The target was a bacterial RNA-binding S4 domain-containing protein, or possibly one domain of it. Its site combined helices and loops, with a cluster of basic side chains, a hydrophobic patch and a C-terminal tail ending in tryptophan. Every structure here was predicted, and every binding outcome was inferred from those structures without any measurement.

Target sequence: MIRLGQFLKFANLAETGGMARELIAEGAVSVNGEKETRRGRQLHPGDVVTVRSGDQQVTETVDLSGEIDVPW

Starting antibody Fv: VH: EVQLVQSGAEVKKPGSSVKVSCKASGGFTSDIAISWVRQAPGQGLEWMGAIIPVNGRTNYAQKFQGRVTITADESTSTAYMELSSLRSEDTAVYYCARKLPFSLHLEYWGQGTLVTVSS VL: NFMLTQPHSVSESPGKTVTISCTRSSGSIDDNDVQWYQQRPGSAPTTVIYEDDERPSGVPDRFSGSIDSSSNSASLTISGLKTEDEADYYCQSYDDSIKSLIFGGGTKLTVL

Structure prediction before any mutation:
């Protein structure tokens, strides 16, 4: 289980935790195609997270099988 | 509720080693980390290092690299911190603390173990 | 490597509001979430704020956290001060470059 704000940081969709918080609060983040403004939204494997920044859009699927480093 | 229960207070001589235990009453989940944090008398909190019990990976603060060894026994749900070459400035309360996956938050803390280093 | 600097002590009267600052020395306070711990004498720390501004269950809403990017700092604000709030308070963040938790120096809160 991972929270949306944590996922953005550790999946490199946001450079910093502060950027992740800002993107979520601004409505720039969608989960499974729907806007999400809760930093604490719980994510499960297979959920699709999209971040829109200006003209760019990046999409990642939640996959916790070991490629994302867990912080200490 | 998760509880972290630590071993009792110890008095050690300079140059010796100490090994403090930390038992997780709810067991270890597959993706948690156990951190060790110390606090000298009247001083602040200082992070020493951590272990991921299920795979044995460790990370130590540079200050303690070479003197600290953190281990875990998953079968007994117990983490250990061993500090060698003790000096008087190592007198402190040593805490274990658990963080959940992907969190930077030390959510559950042990009660602390006082280690006194004196001649 | 960065430090988190807190005032050594703060004091205020019951019923009033106090703010404890936590200033990051290099890099950006926005890099990683800030936690706040309360520690009463003889006890282990307990969390009052995590992820900048979230309260654990059981922590009164008079405790709040905030981030000020322009001053490169985090703040813990305690309103409606009670004598039971008298404790040491520590901020904590994470340094990505050395993969280490970093604690502030701690602040003794006195409620007079």
């Amino acid at each position: 289980m991972i929270r949306l704000g944590q996922f953005l940081k550790f999946a490199n969709l946001a450079e910093t935790g502060g950027m992740a918080r800002e993107l979520i609060a601004e409505g720039a983040v969608s989960v499974n195609g729907e806007k999400e403004t809760r930093r604490g939204r719980q994510l499960h494997p297979g959920d699709v997270v999209t971040v829109r920044s200006g003209d760019q859009q990046v999409t990642e699927t939640v996959d916790l099988s070991g490629e994302i480093d867990v912080p200490w | 509720e998760v509880q972290l229960v630590q071993s009792g207070a110890e008095v050690k001589k300079p140059g010796s080693s100490v090994k403090v235990s930390c038992k997780a009453s709810g067991g270890f989940t597959s993706d948690i980390a156990i951190s060790w944090v110390r606090q000298a008398p009247g001083q602040g909190l200082e992070w020493m290092g951590a272990i991921i019990p299920v795979n044995g990976r460790t990370n130590y603060a540079q200050k303690f690299q070479g003197r600290v060894t953190i281990t875990a026994d998953e079968s007994t749900s117990t983490a250990y911190m061993e500090l060698s070459s003790l000096r008087s400035e190592d007198t402190a309360v040593y805490y274990c603390a658990r963080k959940l996956p992907f969190s930077l938050h030390l959510e559950y803390w042990g009660q602390g173990t006082l280690v006194t280093v004196s001649s | 490597n960065f430090m988190l600097t807190q005032p050594h002590s703060v004091s205020e009267s019951p019923g009033k509001t106090v703010t404890i600052s936590c200033t990051r020395s290099s890099g950006s306070i926005d890099d990683n979430d800030v936690q706040w711990y309360q520690q009463r004498p003889g006890s282990a720390p307990t969390t009052v704020i995590y992820e900048d501004d979230e309260r654990p269950s059981g922590v009164p809403d008079r405790f709040s956290g905030s981030i000020d990017s322009s001053s490169n700092s985090a703040s813990l604000t305690i309103s409606g001060l009670k004598t039971e709030d008298e404790a040491d308070y520590y901020c904590q963040s994470y340094d990505d470059s050395i993969k280490s938790l970093i604690f502030g120096g701690g602040t003794k809160l006195t409620v007079l």

Numbering ran sequentially along each chain instead of following an antibody scheme. Antibody residues are marked VH or VL below, and unmarked residues belong to the target.

In the starting model, target W72 lay among VH A50, VH I52, VH R57, VH N59, VH K99, VL Y94 and VL K99. VH F102 rested against target I2, Q6, F10, I68 and V70, while acidic residues in VL CDR-L2 paired with R3, R21 and R39. This Fv was the first template, meaning the best design so far, from which each new design was made and against which it was judged.

The first design combined VH K99Y in CDR-H3 with VL E54D in CDR-L2, and predicted affinity decreased. The lysine had hydrogen-bonded to the backbone of P71 and lain against W72, while the glutamate had formed a salt bridge with R39. Tyrosine lacks lysine's flexible, charged arm, and aspartate reaches less far than glutamate. Either could have mattered, but the model gave no reliable pose to inspect.

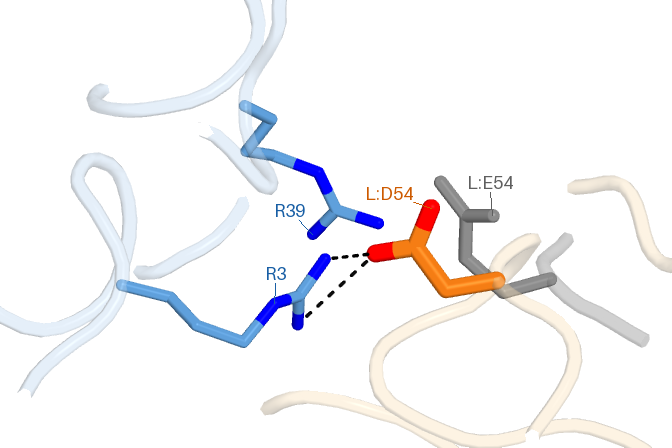
VL E54D beside target R3 and R39, with the old side chain gray, the new one orange and target residues blue. Here and below, any dashes link polar atoms that lie close in one sampled model; some don't hold up in repeat predictions, and the text doesn't count them.

VH S103T in CDR-H3, together with VL N32D in CDR-L1, was disfavored by the calculation. The serine had only grazed Q6 and P71, whereas the asparagine had hydrogen-bonded to K9. An aspartate might seem a natural partner for that lysine, but the complex was too uncertain to show a salt bridge or to separate the edits.

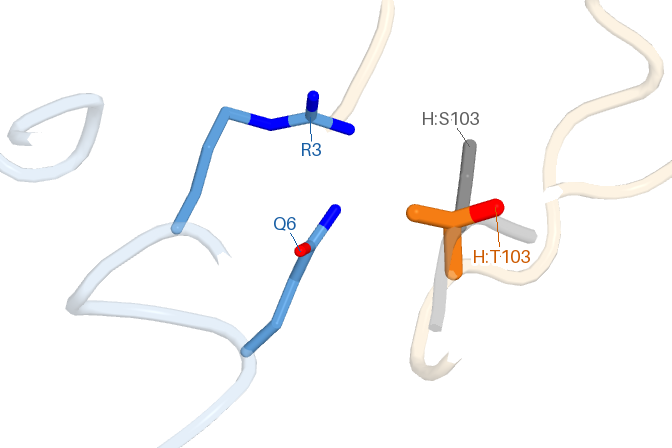
VH S103T with target R3 and Q6.

Pairing VH I51L in CDR-H2 with VL E51R in CDR-L2 lowered predicted affinity. The isoleucine had scarcely reached W72, but the glutamate had made a salt bridge with R3 and hydrogen bonds with Q6 and, through backbone, R39. No dependable pose emerged. Repulsion between the new arginine and the target's arginines was a plausible cause, though that edit was not tested alone.

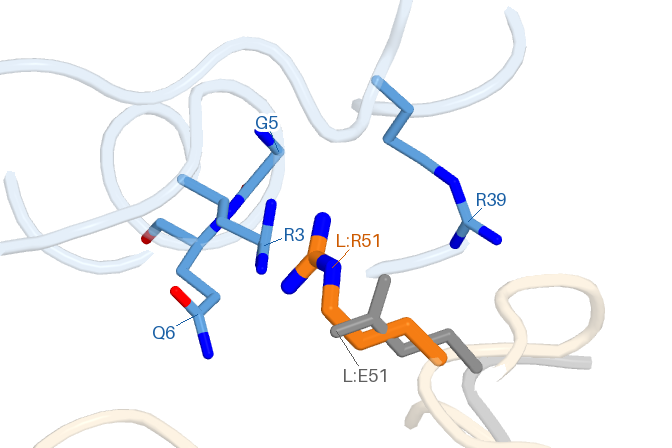
VL E51R among target R3, G5, Q6 and R39.

With VL D53T alone, predicted affinity fell. This CDR-L2 aspartate had formed salt bridges with both R21 and R39. The variant could not be placed with confidence, but a neutral threonine presumably gave up a charge that had been well positioned between the arginines.

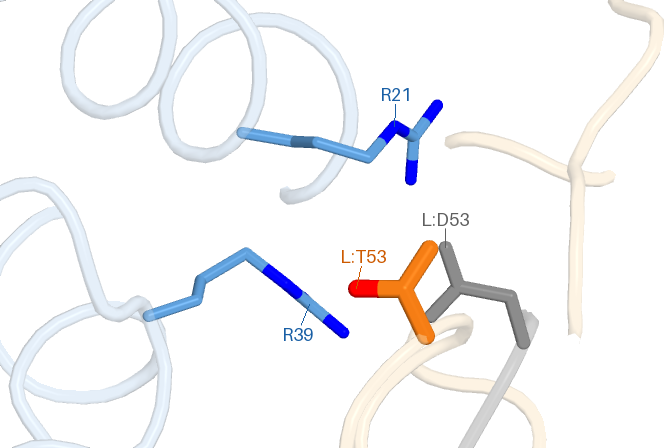
VL D53T with target R21 and R39.

Next door, VL D52N increased predicted affinity. The aspartate's salt bridge to R21 became a packing contact from the similarly shaped asparagine, and VL D33 took up a salt bridge with R21. Elsewhere, VH F102 gained contact with F7, and VH L104 with F10. The charge may have been dispensable because another acid could serve the same arginine. This design became the template.

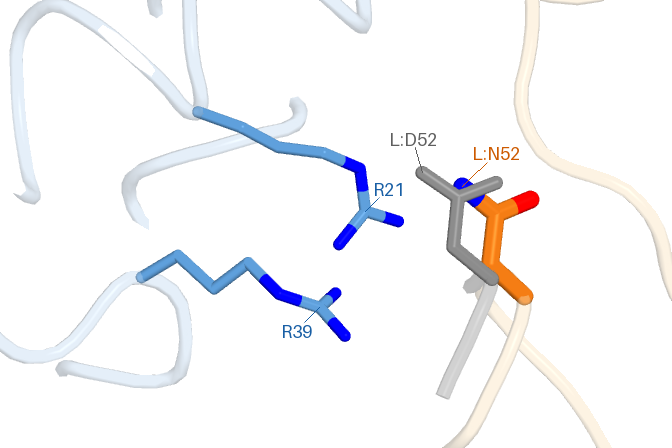
VL D52N with target R21 and R39.

The calculation strongly disfavored VL Y94M in CDR-L3. The tyrosine had packed against F10, P71 and W72, linking a target helix to the tail. No trustworthy pose was obtained with methionine, which suggested that a flexible hydrophobic chain could not stand in for the broad, flat ring.

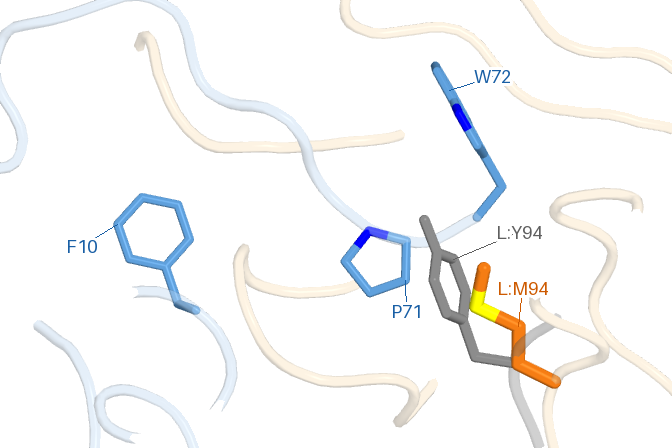
VL Y94M near target F10, P71 and W72.

VH F102Y in CDR-H3 plus VL E51W brought a large decrease in predicted affinity. The phenylalanine had contacted I2, Q6, F7, F10, L64 and I68, of which tyrosine kept only I2 and I68. Tryptophan lay against R3 and G40 but could not reproduce the glutamate's salt bridges with R3 and R39. VH L104 and VL Y94 also lost F10. Both hydrophobic packing and charge pairing suffered, so neither edit could be blamed alone.

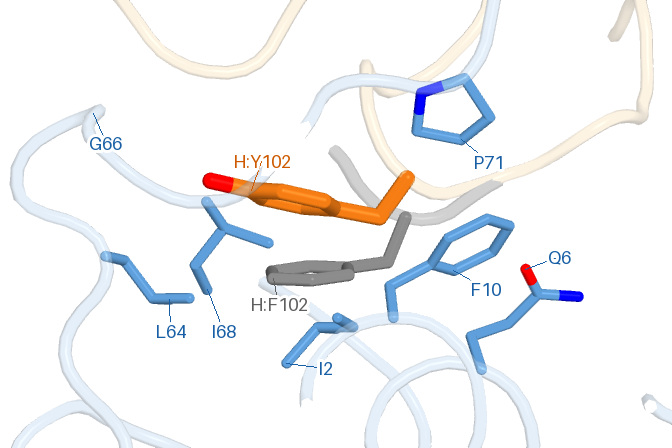
VH F102Y amid target residues including I2, Q6, F10, L64 and I68.

VH A33I in CDR-H1 was favored by the calculation. Alanine had made no consistent contact, while the larger isoleucine brushed V70, P71 and W72. VL Y94 gained a hydrogen bond to the backbone of W72, and VL D31 a backbone hydrogen bond with K9. Filling space beside the tail may have helped to seat it. The edit was carried forward.

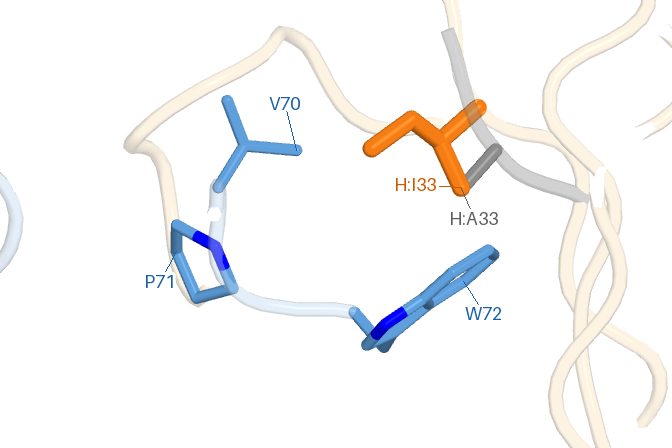
VH A33I beside target V70, P71 and W72.

Predicted affinity dropped sharply with VL N52Q. Asparagine had packed against R21, whereas glutamine, longer by a methylene, only skimmed R21 and R39. Despite some gains elsewhere, VL D30 lost its backbone hydrogen bond with G17, VL D33 its bond to Q6, and VH F102 its contact with F7. Length apparently mattered here as well as charge.

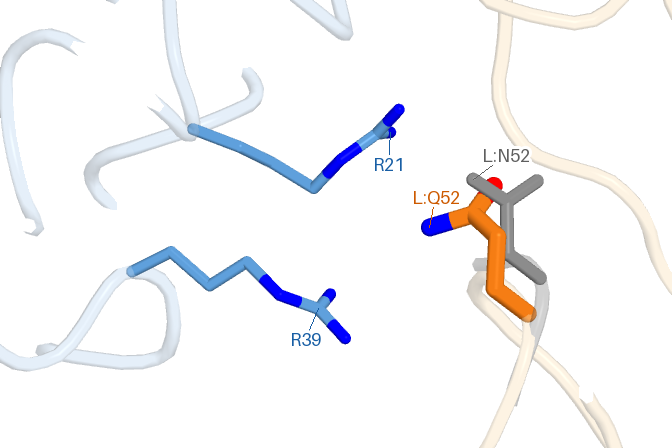
VL N52Q with target R21 and R39.

VH N55R in CDR-H2 left predicted affinity about the same. The asparagine had no stable partner, while arginine hydrogen-bonded to the backbone of L64 and touched S65. These peripheral contacts perhaps only repaid the cost of ordering a long side chain, and the template was retained.

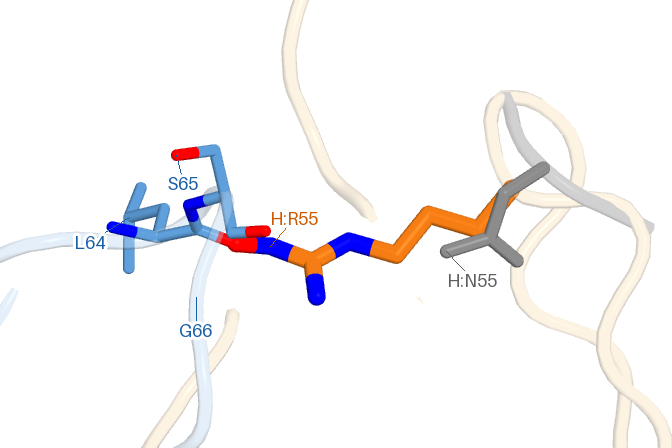
VH N55R near target L64, S65 and G66.

A design carrying VH I52V in CDR-H2 and VH S103F in CDR-H3 raised predicted affinity. Valine kept the packing against W72. Where serine had just grazed P71, phenylalanine lay against R3, a reasonable partner because aromatic faces interact well with arginine. VH F102 gained P71 and lost F7, while VL E51 lost its packing with R3 and VL D33 its bond to Q6. Both edits entered the template, although this comparison could not divide the credit.

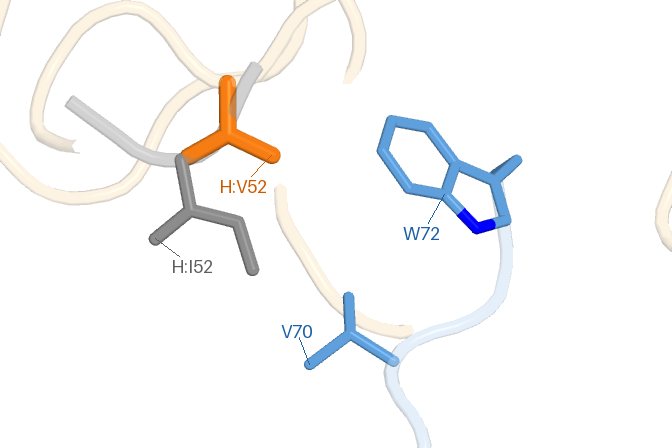
VH I52V beside target V70 and W72.

The reversal VH F103S was disfavored. Serine gave up the packing with R3 and again only brushed P71. VL E51 regained its packing with R3, VH F102 traded P71 for F7, and VH L100 reached M1, but these shifts did not compensate. Because VH V52 stayed in place, this design showed that the phenylalanine contributed to predicted affinity in its own right.

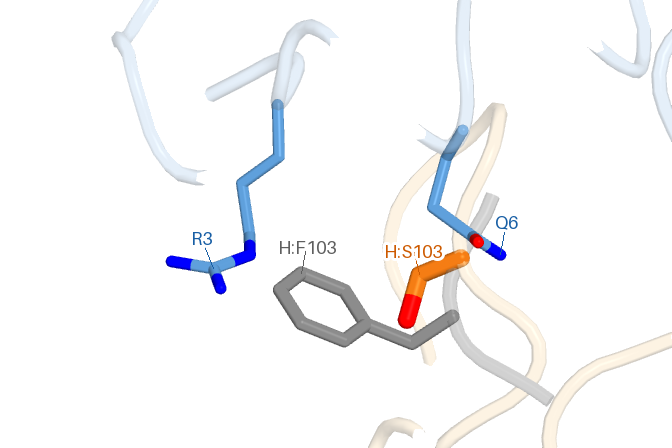
VH F103S with target R3 and Q6.

Applied to the current template, VH N55R made no appreciable difference to predicted affinity. This time neither asparagine nor arginine held a steady contact, although VL N52 gained packing with R21. The arginine's earlier contacts thus seemed incidental, and the edit was not kept.

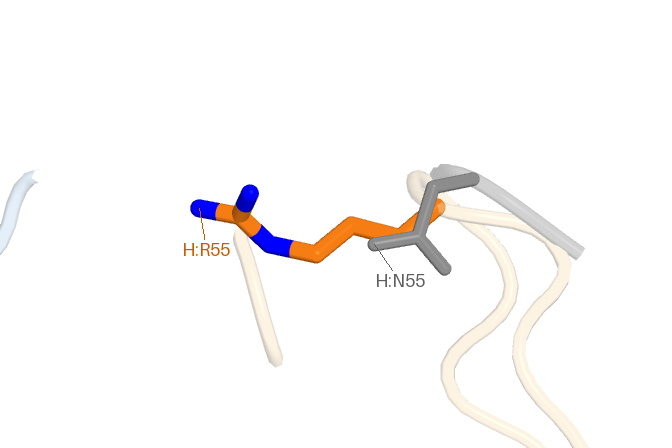
VH N55R, with no target residue close enough to be drawn.

VL Y94V caused a steep decrease in predicted affinity. Tyrosine had packed against P71 and W72 and hydrogen-bonded to the W72 backbone, but the short valine made no lasting contact. The pose shifted, and VH A50, VH V52 and VH R57 all lost W72. New interactions, including a salt bridge from VH R57 to E67, did not offset this. The tyrosine probably helped hold the tail against VH.

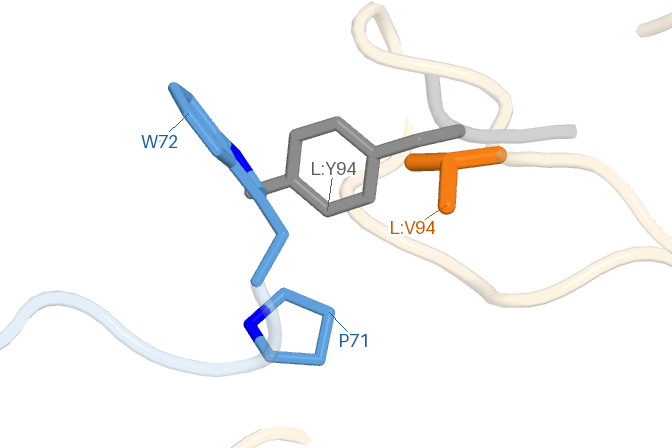
VL Y94V with target P71 and W72.

Together, VL N52H and VL Y94R were heavily disfavored. The asparagine had only lightly touched R21 in this template, while the tyrosine had engaged P71 and W72. The model could not settle on a pose. Losing the tyrosine fitted the earlier results at that position, but the histidine may also have contributed.

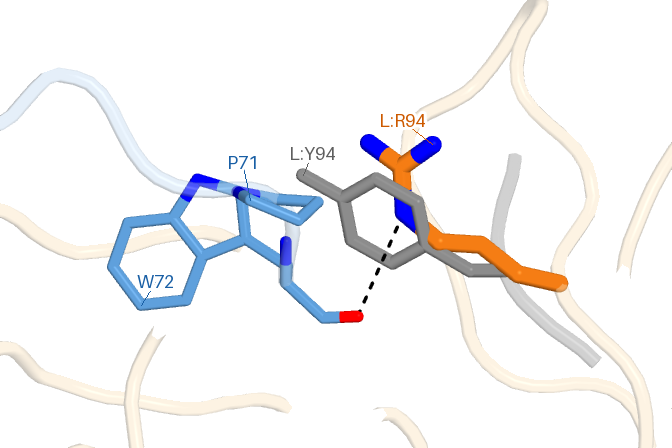
VL Y94R with target P71 and W72.

For VH N59L in CDR-H2 with VL L101Y in CDR-L3, predicted affinity was far lower. The asparagine had rested against W72, and its leucine replacement found no steady partner. The new tyrosine, like the leucine before it, merely grazed W72. VL E51 gained hydrogen bonds, but VH F102 lost P71, VL Y94 its bond to W72, and VL K99 its salt bridge with D69. One or both edits seemed to have loosened the tail.

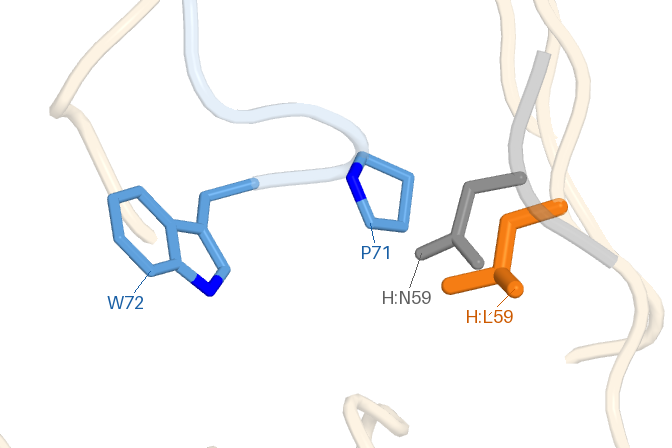
VH N59L near target P71 and W72.

Combining VH S35N in CDR-H1 with VH V52I greatly decreased predicted affinity. Asparagine just reached W72, where serine had made no consistent contact, and isoleucine packed against W72 as valine had. Other contacts were gained, including VH I33 with W72, so the contacts did not explain the result. Crowding around the tryptophan was one possibility.

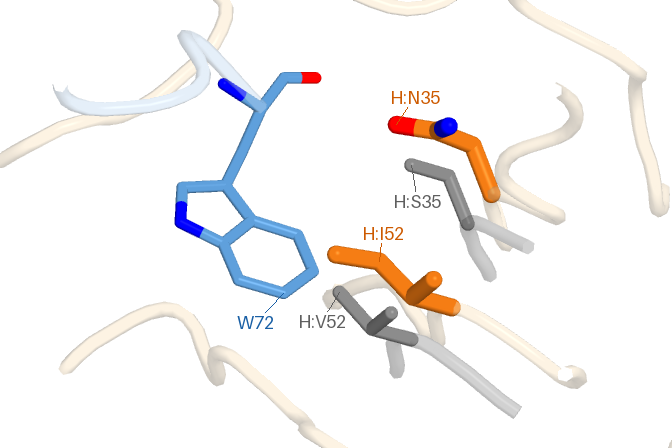
VH V52I and VH S35N around target W72.

With VH R57I in CDR-H2, predicted affinity was essentially unchanged. Isoleucine lay against W72 as arginine had, and VH I33 also gained packing there. This position appeared to supply contact surface without needing a positive charge. The template stayed as it was.

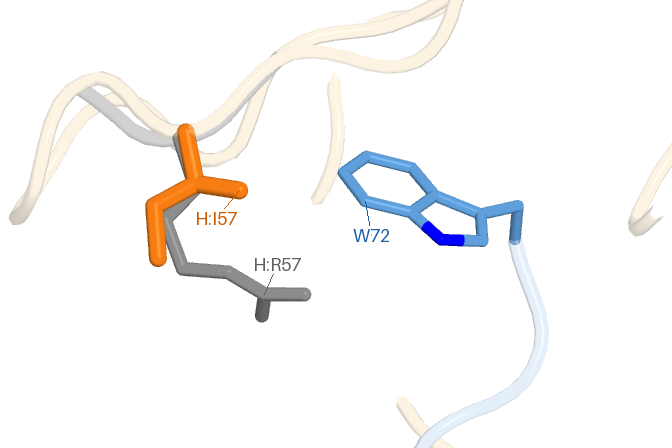
VH R57I beside target W72.

The best design overall was the one that added VH I52V and VH S103F to VH A33I and VL D52N. The calculation favored it by a wide margin over the start, and its interface was predicted with confidence.

Final Fv: VH: EVQLVQSGAEVKKPGSSVKVSCKASGGFTSDIIISWVRQAPGQGLEWMGAIVPVNGRTNYAQKFQGRVTITADESTSTAYMELSSLRSEDTAVYYCARKLPFFLHLEYWGQGTLVTVSS VL: NFMLTQPHSVSESPGKTVTISCTRSSGSIDDNDVQWYQQRPGSAPTTVIYENDERPSGVPDRFSGSIDSSSNSASLTISGLKTEDEADYYCQSYDDSIKSLIFGGGTKLTVL

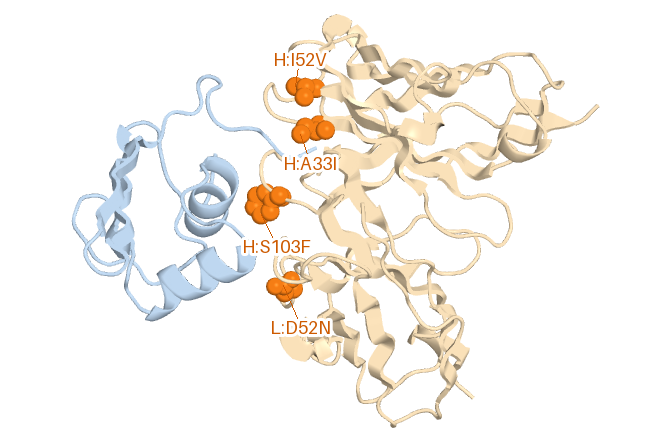
The final complex, with the target pale blue, the antibody pale orange and side chains that differ from the start as orange spheres.

Taken together, the predictions favored a binder that enclosed the target's P71 and W72. That called for tyrosine at VL 94, where methionine and valine were each very costly, and was helped by isoleucine at VH 33. VH 57 accepted arginine or isoleucine, and arginine at VH 55 added nothing. Paired edits that enlarged VH S35 or replaced VH N59 or VH K99 were disfavored, so keeping those residues was the safer choice.

In CDR-H3, the models favored phenylalanine at VH 103 against R3, alongside phenylalanine at VH 102 on the patch around I2, F10 and I68. Facing R21 and R39, the preferred design held acids at VL 33, VL 51, VL 53 and VL 54, with the clearest evidence for VL D53. Designs that put a basic or bulky residue at VL 51 fared poorly, though each carried another edit. VL 52 was the exception in this acidic stretch: the predictions preferred a short, neutral asparagine to either aspartate or the longer glutamine.